# A minibinder for a glutathione S-transferase domain protein

The target was a glutathione S-transferase domain protein from Intrasporangiaceae, or possibly one domain of it. The binder was a helical design of 77 residues.

Target sequence: MIHHVTAPETWAKAVEDDTFTESTLGRSLEDEGFIHCCEEDQLGFVLTNFYAGVDHDLVLLTIDPALLTAPLVREVGNPETGEQFPHIYGALNPSAVVATELLHPPHTGQGNVGSR

Starting binder: SMPYREIVEYLASLGNSEFLREVIKLLLRIVAGKGLTREEAREEFNEIMEEFAPYLTEGEKRETRRYFEALVDEFFN

In silico complex, binder last:
């Protein structure tokens, strides 16, 4: 499974429209060319490095790659480290999202946010 | 579509993420109907290849162009 973090209202709109065309931090698919995703073991890094300053709720999307209608490419996402990240090259069909989880601030990347 | 998936997979196989992203951004503009003519789309594609992937072999450039033209034909015919 791969993951994407978004705003609850952005996800609600995508469910209504039956298409998700946002990328990370309010940037669109058209501007970025792809939707940023991560593997489960990269989620802590993503929350710490991109969402630590966000003071509102987020939604964690769990995506089954086998259900995607758009191509998935694993490629370098951090040029400093060479670490590869899964990128969705096209709109995310909401039917590929098999679970959602509400995330409450602070978004620290500890992976134990819910245990507190 | 099949041509879109094929070009994404081909470009990903080249191992140049910046080139892949720039070509896909162009294709998304074409699909969105952003006022590009066929000739303008070709010109932008050539500029992207020269800027981001000038090191490609002639065979690789020809193959990339073939995939791009197949998509262009699908949207502009």
């Amino acid at each position: 499974m791969i993951h994407h973090v978004t705003a609850p209202e952005t996800w609600a709109k995508a469910v209504e429209d039956d298409t998700f065309t946002e990328s990370t931090l309010g940037r669109s698919l058209e501007d970025e060319g792809f939707i940023h995703c991560c593997e489960e073991d990269q989620l802590g890094f993503v929350l710490t490095n991109f969402y630590a300053g966000v003071d509102h709720d987020l939604v964690l999307l769990t995506i089954d790659p086998a259900l995607l209608t758009a191509p998935l490419v694993r490629e370098v996402g951090n040029p400093e480290t060479g670490e590869q990240f899964p990128h969705i090259y096209g709109a995310l069909n909401p039917s590929a999202v098999v679970a959602t989880e509400l995330l409450h601030p602070p978004h620290t990347g500890q992976g134990n946010v819910g245990s507190r | 579509s099949m041509p879109y998936r094929e070009i994404v997979e081909y470009l990903a196989s080249l191992g140049n993420s910046e080139f892949l992203r720039e070509v896909i951004k162009l294709l998304l503009r074409i699909v969105a109907g952003k006022g590009l003519t066929r000739e303008e789309a070709r010109e932008e594609f050539n500029e992207i290849m020269e800027e981001f992937a000038p090191y490609l072999t002639e065979g690789e450039k020809r193959e990339t162009r073939r995939y791009f033209e197949a998509l262009v034909d699908e949207f502009f015919n």

The target's site comprised a largely acidic helical stretch (L29, E30, D31, E32), the strand residues V73 and E75, and loops bearing G33, F34, T69, A70, P71, Y89 and G90. The binder's first helix lay against the target's P71, V73 and Y89, and its second ran from the target's E75 toward the acidic stretch.

Each trial tested one mutation against the baseline, the best design up to that point. All structures and outcomes, whether gains, losses or ties, were computed rather than measured.

## Trial 1: R5M

The sequence containing R5M was predicted to bind about as tightly as the baseline. Methionine, in the first helix, gave up arginine's hydrogen bond to the backbone of the target's T69 but still met P71, suggesting that the bond was dispensable. R5 stayed.

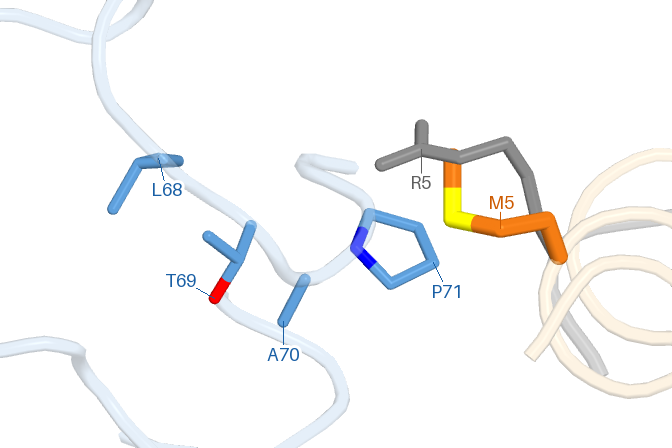
R5M beside the target's L68, T69, A70 and P71, with the old side chain gray, the new one orange and target residues blue. In every panel, a dashed line is a polar contact in that particular model; some don't hold up in repeat predictions, and the text doesn't count them.

## Trial 2: R29K

Relative to the baseline, R29K made an equivalent binder in the prediction. Either basic side chain, projecting from the second helix, only grazed the target's E30, so the exchange probably had little to disturb. R29 was retained.

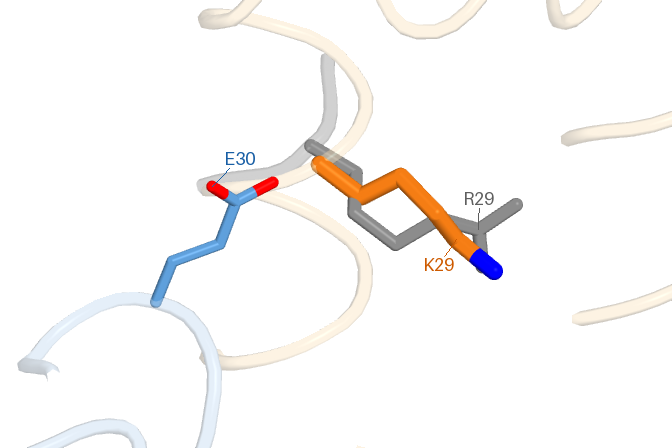
R29K near the target's E30.

## Trial 3: A32N

With A32N in place, predicted binding was far stronger. Alanine, in the second helix, had no lasting contact with the target, whereas asparagine formed a hydrogen bond to its E30. An amide donor suits a carboxylate, which plausibly explained the gain. This variant became the baseline.

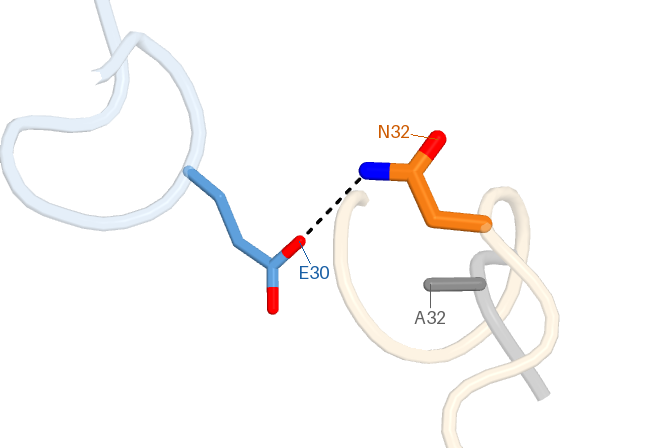
A32N with the target's E30.

## Trial 4: N32E

The N32E variant's computed affinity was far lower than the baseline's. Glutamate replaced the hydrogen bond with a negative charge beside the target's E30, and the binder's R29 and K34 lost their packing against that residue. Repulsion was the likely cause, and N32 stayed.

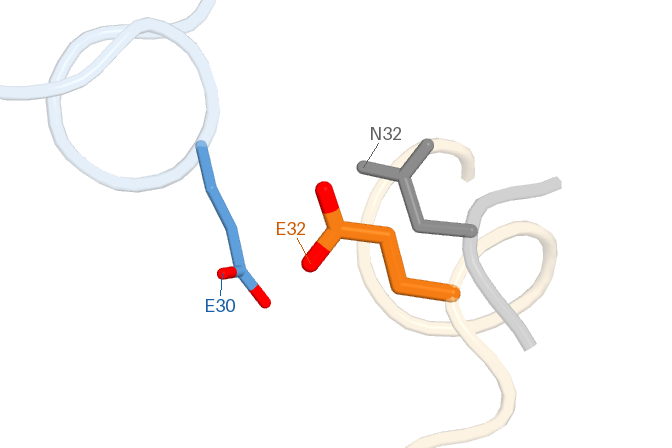
N32E beside the target's E30.

## Trial 5: L28V

The sequence containing L28V was predicted to bind far more loosely and was set aside. Leucine, in the second helix, had rested against the target's L29 and G33. The shorter, branched valine may have fitted poorly, but the variant could not be placed reliably, leaving its contacts unknown.

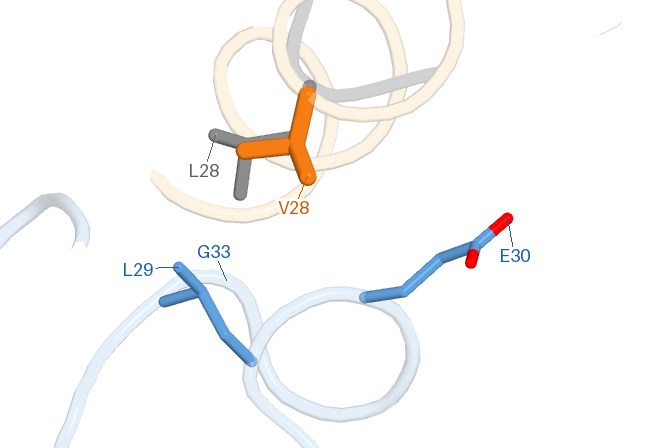
L28V with the target's L29, E30 and G33.

## Trial 6: R66E

R66E made a far poorer predicted binder and was dropped. Neither side chain, in the fourth helix, held a contact with the target, and new packing between the binder's N32 and the target's E30 did not explain the loss. Added negative charge may have been unfavorable toward an acidic site.

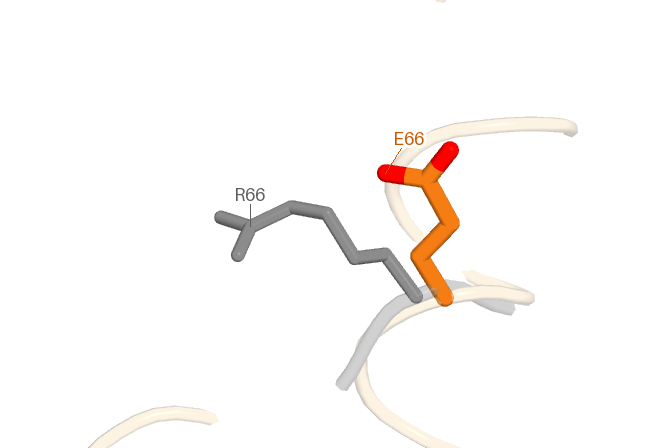
R66E, with no target residue near enough to be drawn.

## Trial 7: R5L

With R5L in place, modelled binding was weaker, so R5 remained. Leucine still touched the target's P71 but lost the bond to T69, while the binder's K25 gained contact with the target's G33. Methionine had shed the same bond harmlessly, so leucine's shape may have mattered more.

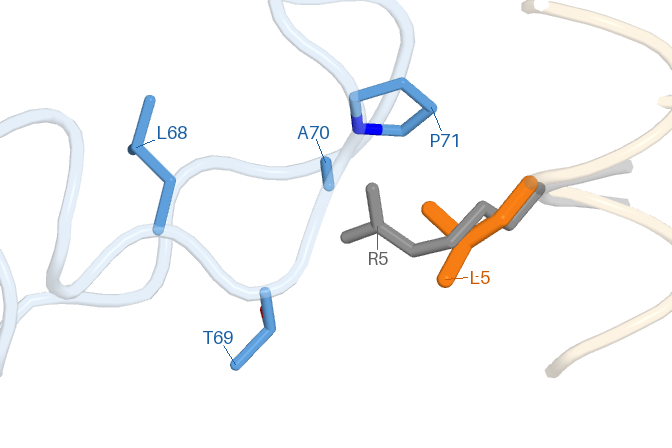
R5L beside the target's L68 through P71.

## Trial 8: R5F

The R5F variant's predicted affinity was about the same as the baseline's. The ring lay across the target's T69, A70 and P71 without the hydrogen bond, and the binder's K25 again reached the target's G33. The broader contact brought no evident advantage, and R5 was kept.

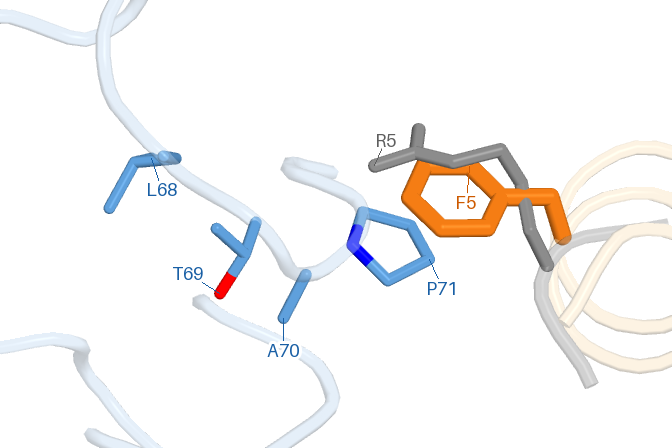
R5F with the target's L68 through P71.

## Trial 9: A12L

The sequence containing A12L was computed to bind far more loosely and was discarded. Both side chains, in the first helix, touched the target's V73. The binder's Y4 gained contact with the target's G90, but the binder's V8, L28 and K34 lost packing against the target's Y89, G33 and E30, respectively. Such scattered changes suggested that the extra bulk had shifted the binder.

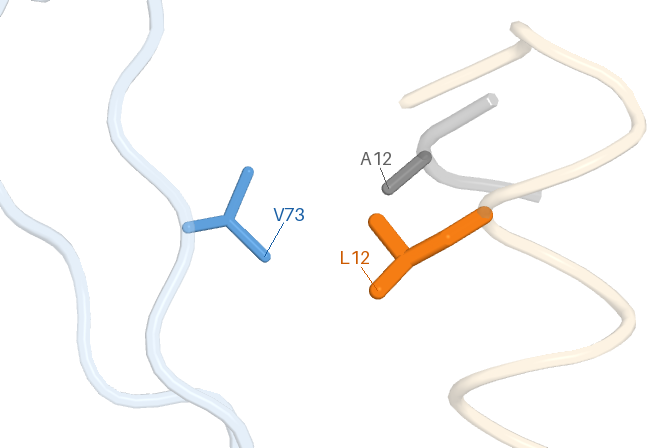
A12L beside the target's V73.

## Trial 10: L28N

Relative to the baseline, L28N made a far poorer binder in the prediction. Asparagine merely brushed the target's L29, E30 and G33. The binder's R21 also lost a hydrogen bond to the target's Y89, and the binder's R29 and K34 lost packing against E30. A short polar group apparently could not replace leucine's nonpolar surface, and L28 stayed.

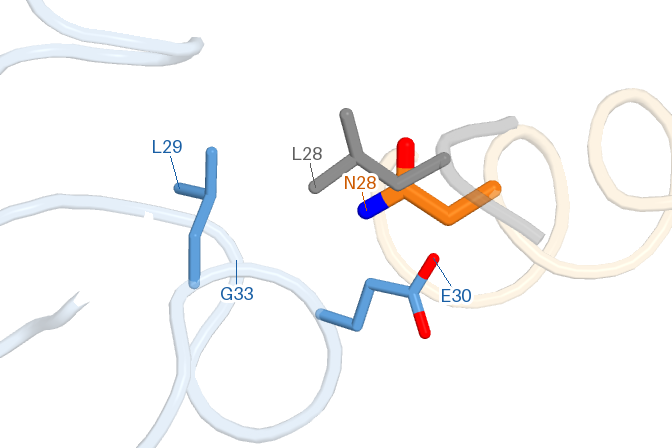
L28N near the target's L29, E30 and G33.

## Trial 11: L28I

With L28I in place, predicted binding was far weaker, and leucine was again retained. Isoleucine met the target's L29 and E30 instead of L29 and G33, and the binder's K34 lost its packing against E30. Since the two side chains are isomers, the position seemed to demand a particular shape as well as hydrophobicity.

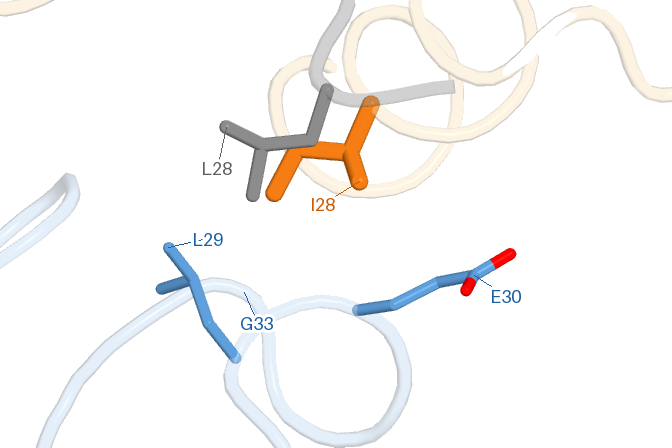
L28I with the target's L29, E30 and G33.

## Trial 12: K25Y

The K25Y variant's computed affinity was far lower, so K25 remained. Lysine, in the second helix, had lain against the target's E32, where a flexible, positive side chain was probably better suited than a rigid ring. No dependable bound structure emerged to test that inference.

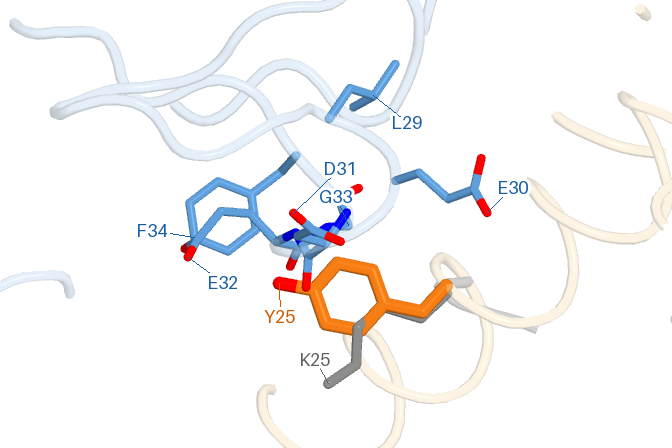
K25Y laid onto the baseline's pose, with the target's L29 through F34.

## Trial 13: S17A

The sequence containing S17A was predicted to bind more loosely. Serine, in the second helix, had hydrogen-bonded to the target's E75, which alanine scarcely reached. The missing hydroxyl probably accounted for the loss, and S17 was kept.

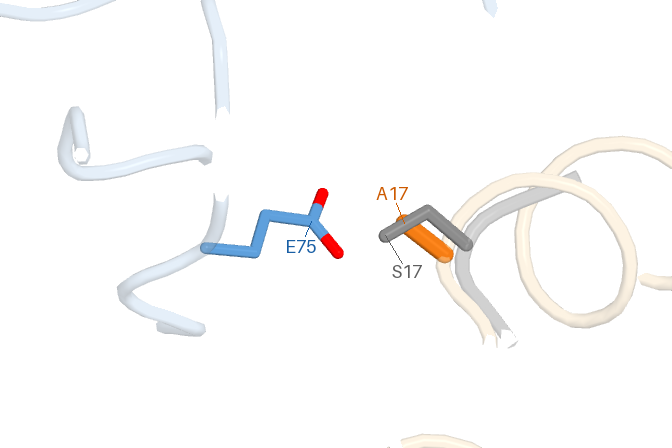
S17A beside the target's E75.

## Trial 14: K34R

K34R made a better predicted binder and joined A32N in the baseline. From a binder loop, both lysine and arginine leaned against the target's E30 and formed a salt bridge with it. The broader guanidinium group may have engaged the carboxylate more favorably, although the kinds of contact were unchanged.

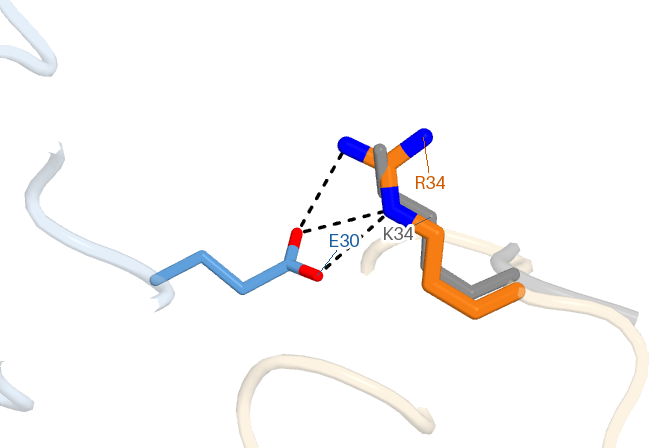
K34R with the target's E30.

## Trial 15: R5H

With R5H in place, modelled binding was about the same, and the baseline stood. Like methionine, histidine kept contact with the target's P71 and lost the bond to T69, again implying that the bond was not essential.

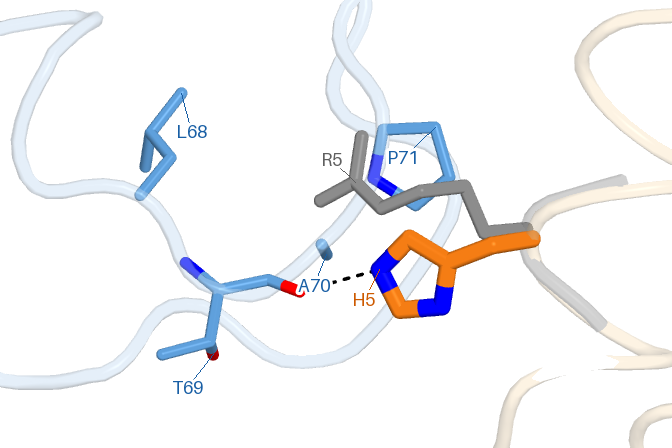
R5H beside the target's L68 through P71.

## Trial 16: N32G

The N32G variant's predicted affinity was far lower, so N32 stayed. The hydrogen bond to the target's E30 vanished, as did contact between that residue and the binder's L28. Glycine can also destabilize a helix, but the missing bond was what it shared with alanine and glutamate here.

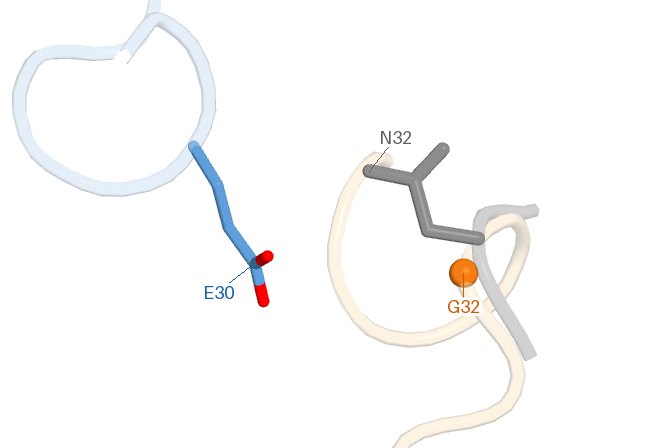
N32G near the target's E30.

## Trial 17: R5K

The sequence containing R5K was computed to bind more loosely and was not kept. Lysine preserved the charge and the contact with the target's P71, but not the bond to T69. Methionine and histidine had the same contacts without penalty, so these left the result unexplained.

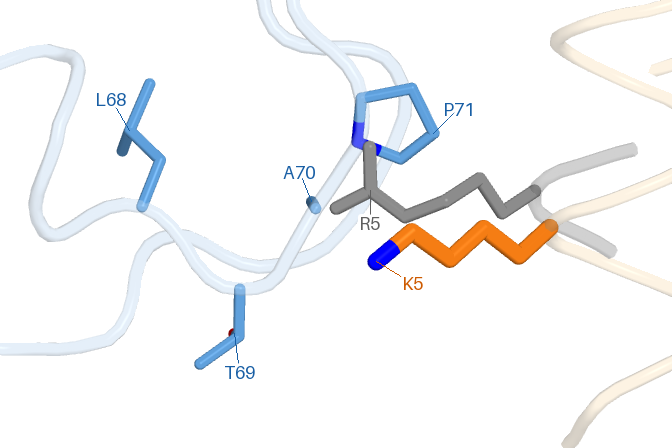
R5K with the target's L68 through P71.

## Trial 18: I24V

Relative to the baseline, I24V made a better predicted binder and was carried forward. Valine, in the second helix, retained isoleucine's contacts with the target's G33 and Y89, while the binder's R21 lost its hydrogen bond to Y89. Removing one carbon may have eased a tight fit, though the contacts did not establish this.

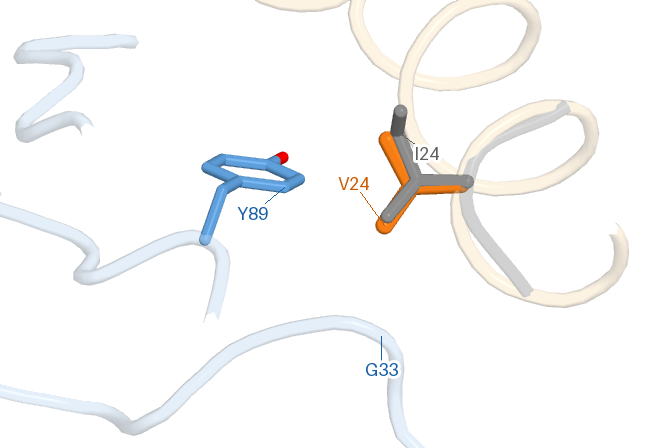
I24V beside the target's G33 and Y89.

## Trial 19: V23M

With V23M in place, predicted binding was about the same, and V23 remained. Neither side chain, in the second helix, engaged the target steadily. The binder's E9 gained contact with the target's P71, while the binder's Y4 and R5 lost packing against the target's Y89 and P71, with no evident net effect.

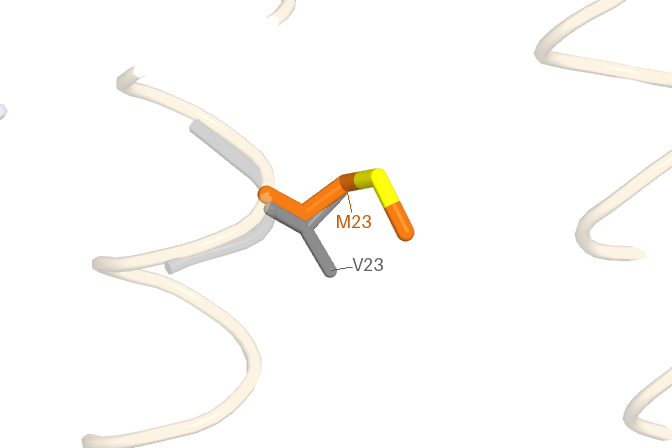
V23M, with no target residue close enough to be drawn.

## The resulting design

The best design overall was I24V+A32N+K34R, predicted to bind far better than the start, with a confidently modelled interface.

Final binder: SMPYREIVEYLASLGNSEFLREVVKLLLRIVNGRGLTREEAREEFNEIMEEFAPYLTEGEKRETRRYFEALVDEFFN

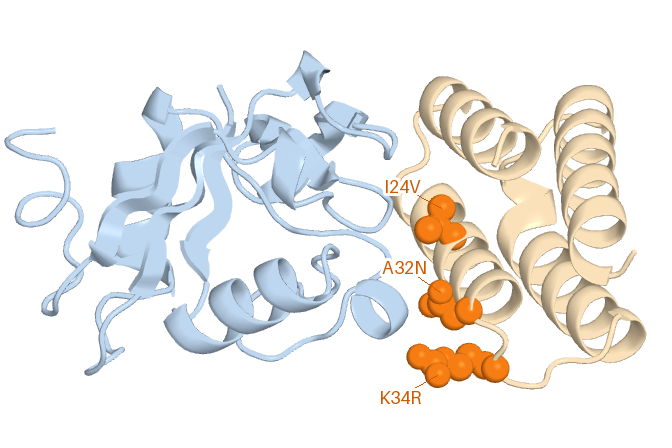
The whole final complex, with the target pale blue, the binder pale orange and the side chains of I24V+A32N+K34R as orange spheres.

## What this target wants from a binder

The predictions favored hydrogen-bond donors and positive charge opposite the target's acidic residues: the binder's N32 and R34 for E30, K25 for E32, and S17 for E75. They also favored closely fitted nonpolar side chains, with leucine at binder position 28 against the target's L29 and G33, valine at 24 against G33 and Y89, and alanine at 12 against V73. The binder's Y4, V8, L20 and R21 also lined the interface but were never varied.

Binder position 5 accepted arginine, methionine, phenylalanine or histidine, but fared worse with leucine or lysine, while positions 23 and 29 tolerated the one exchange tried at each. The predictions weighed most heavily against glutamate at 32 or 66, glycine at 32, added bulk at 12, tyrosine at 25, and every replacement tried for the binder's L28.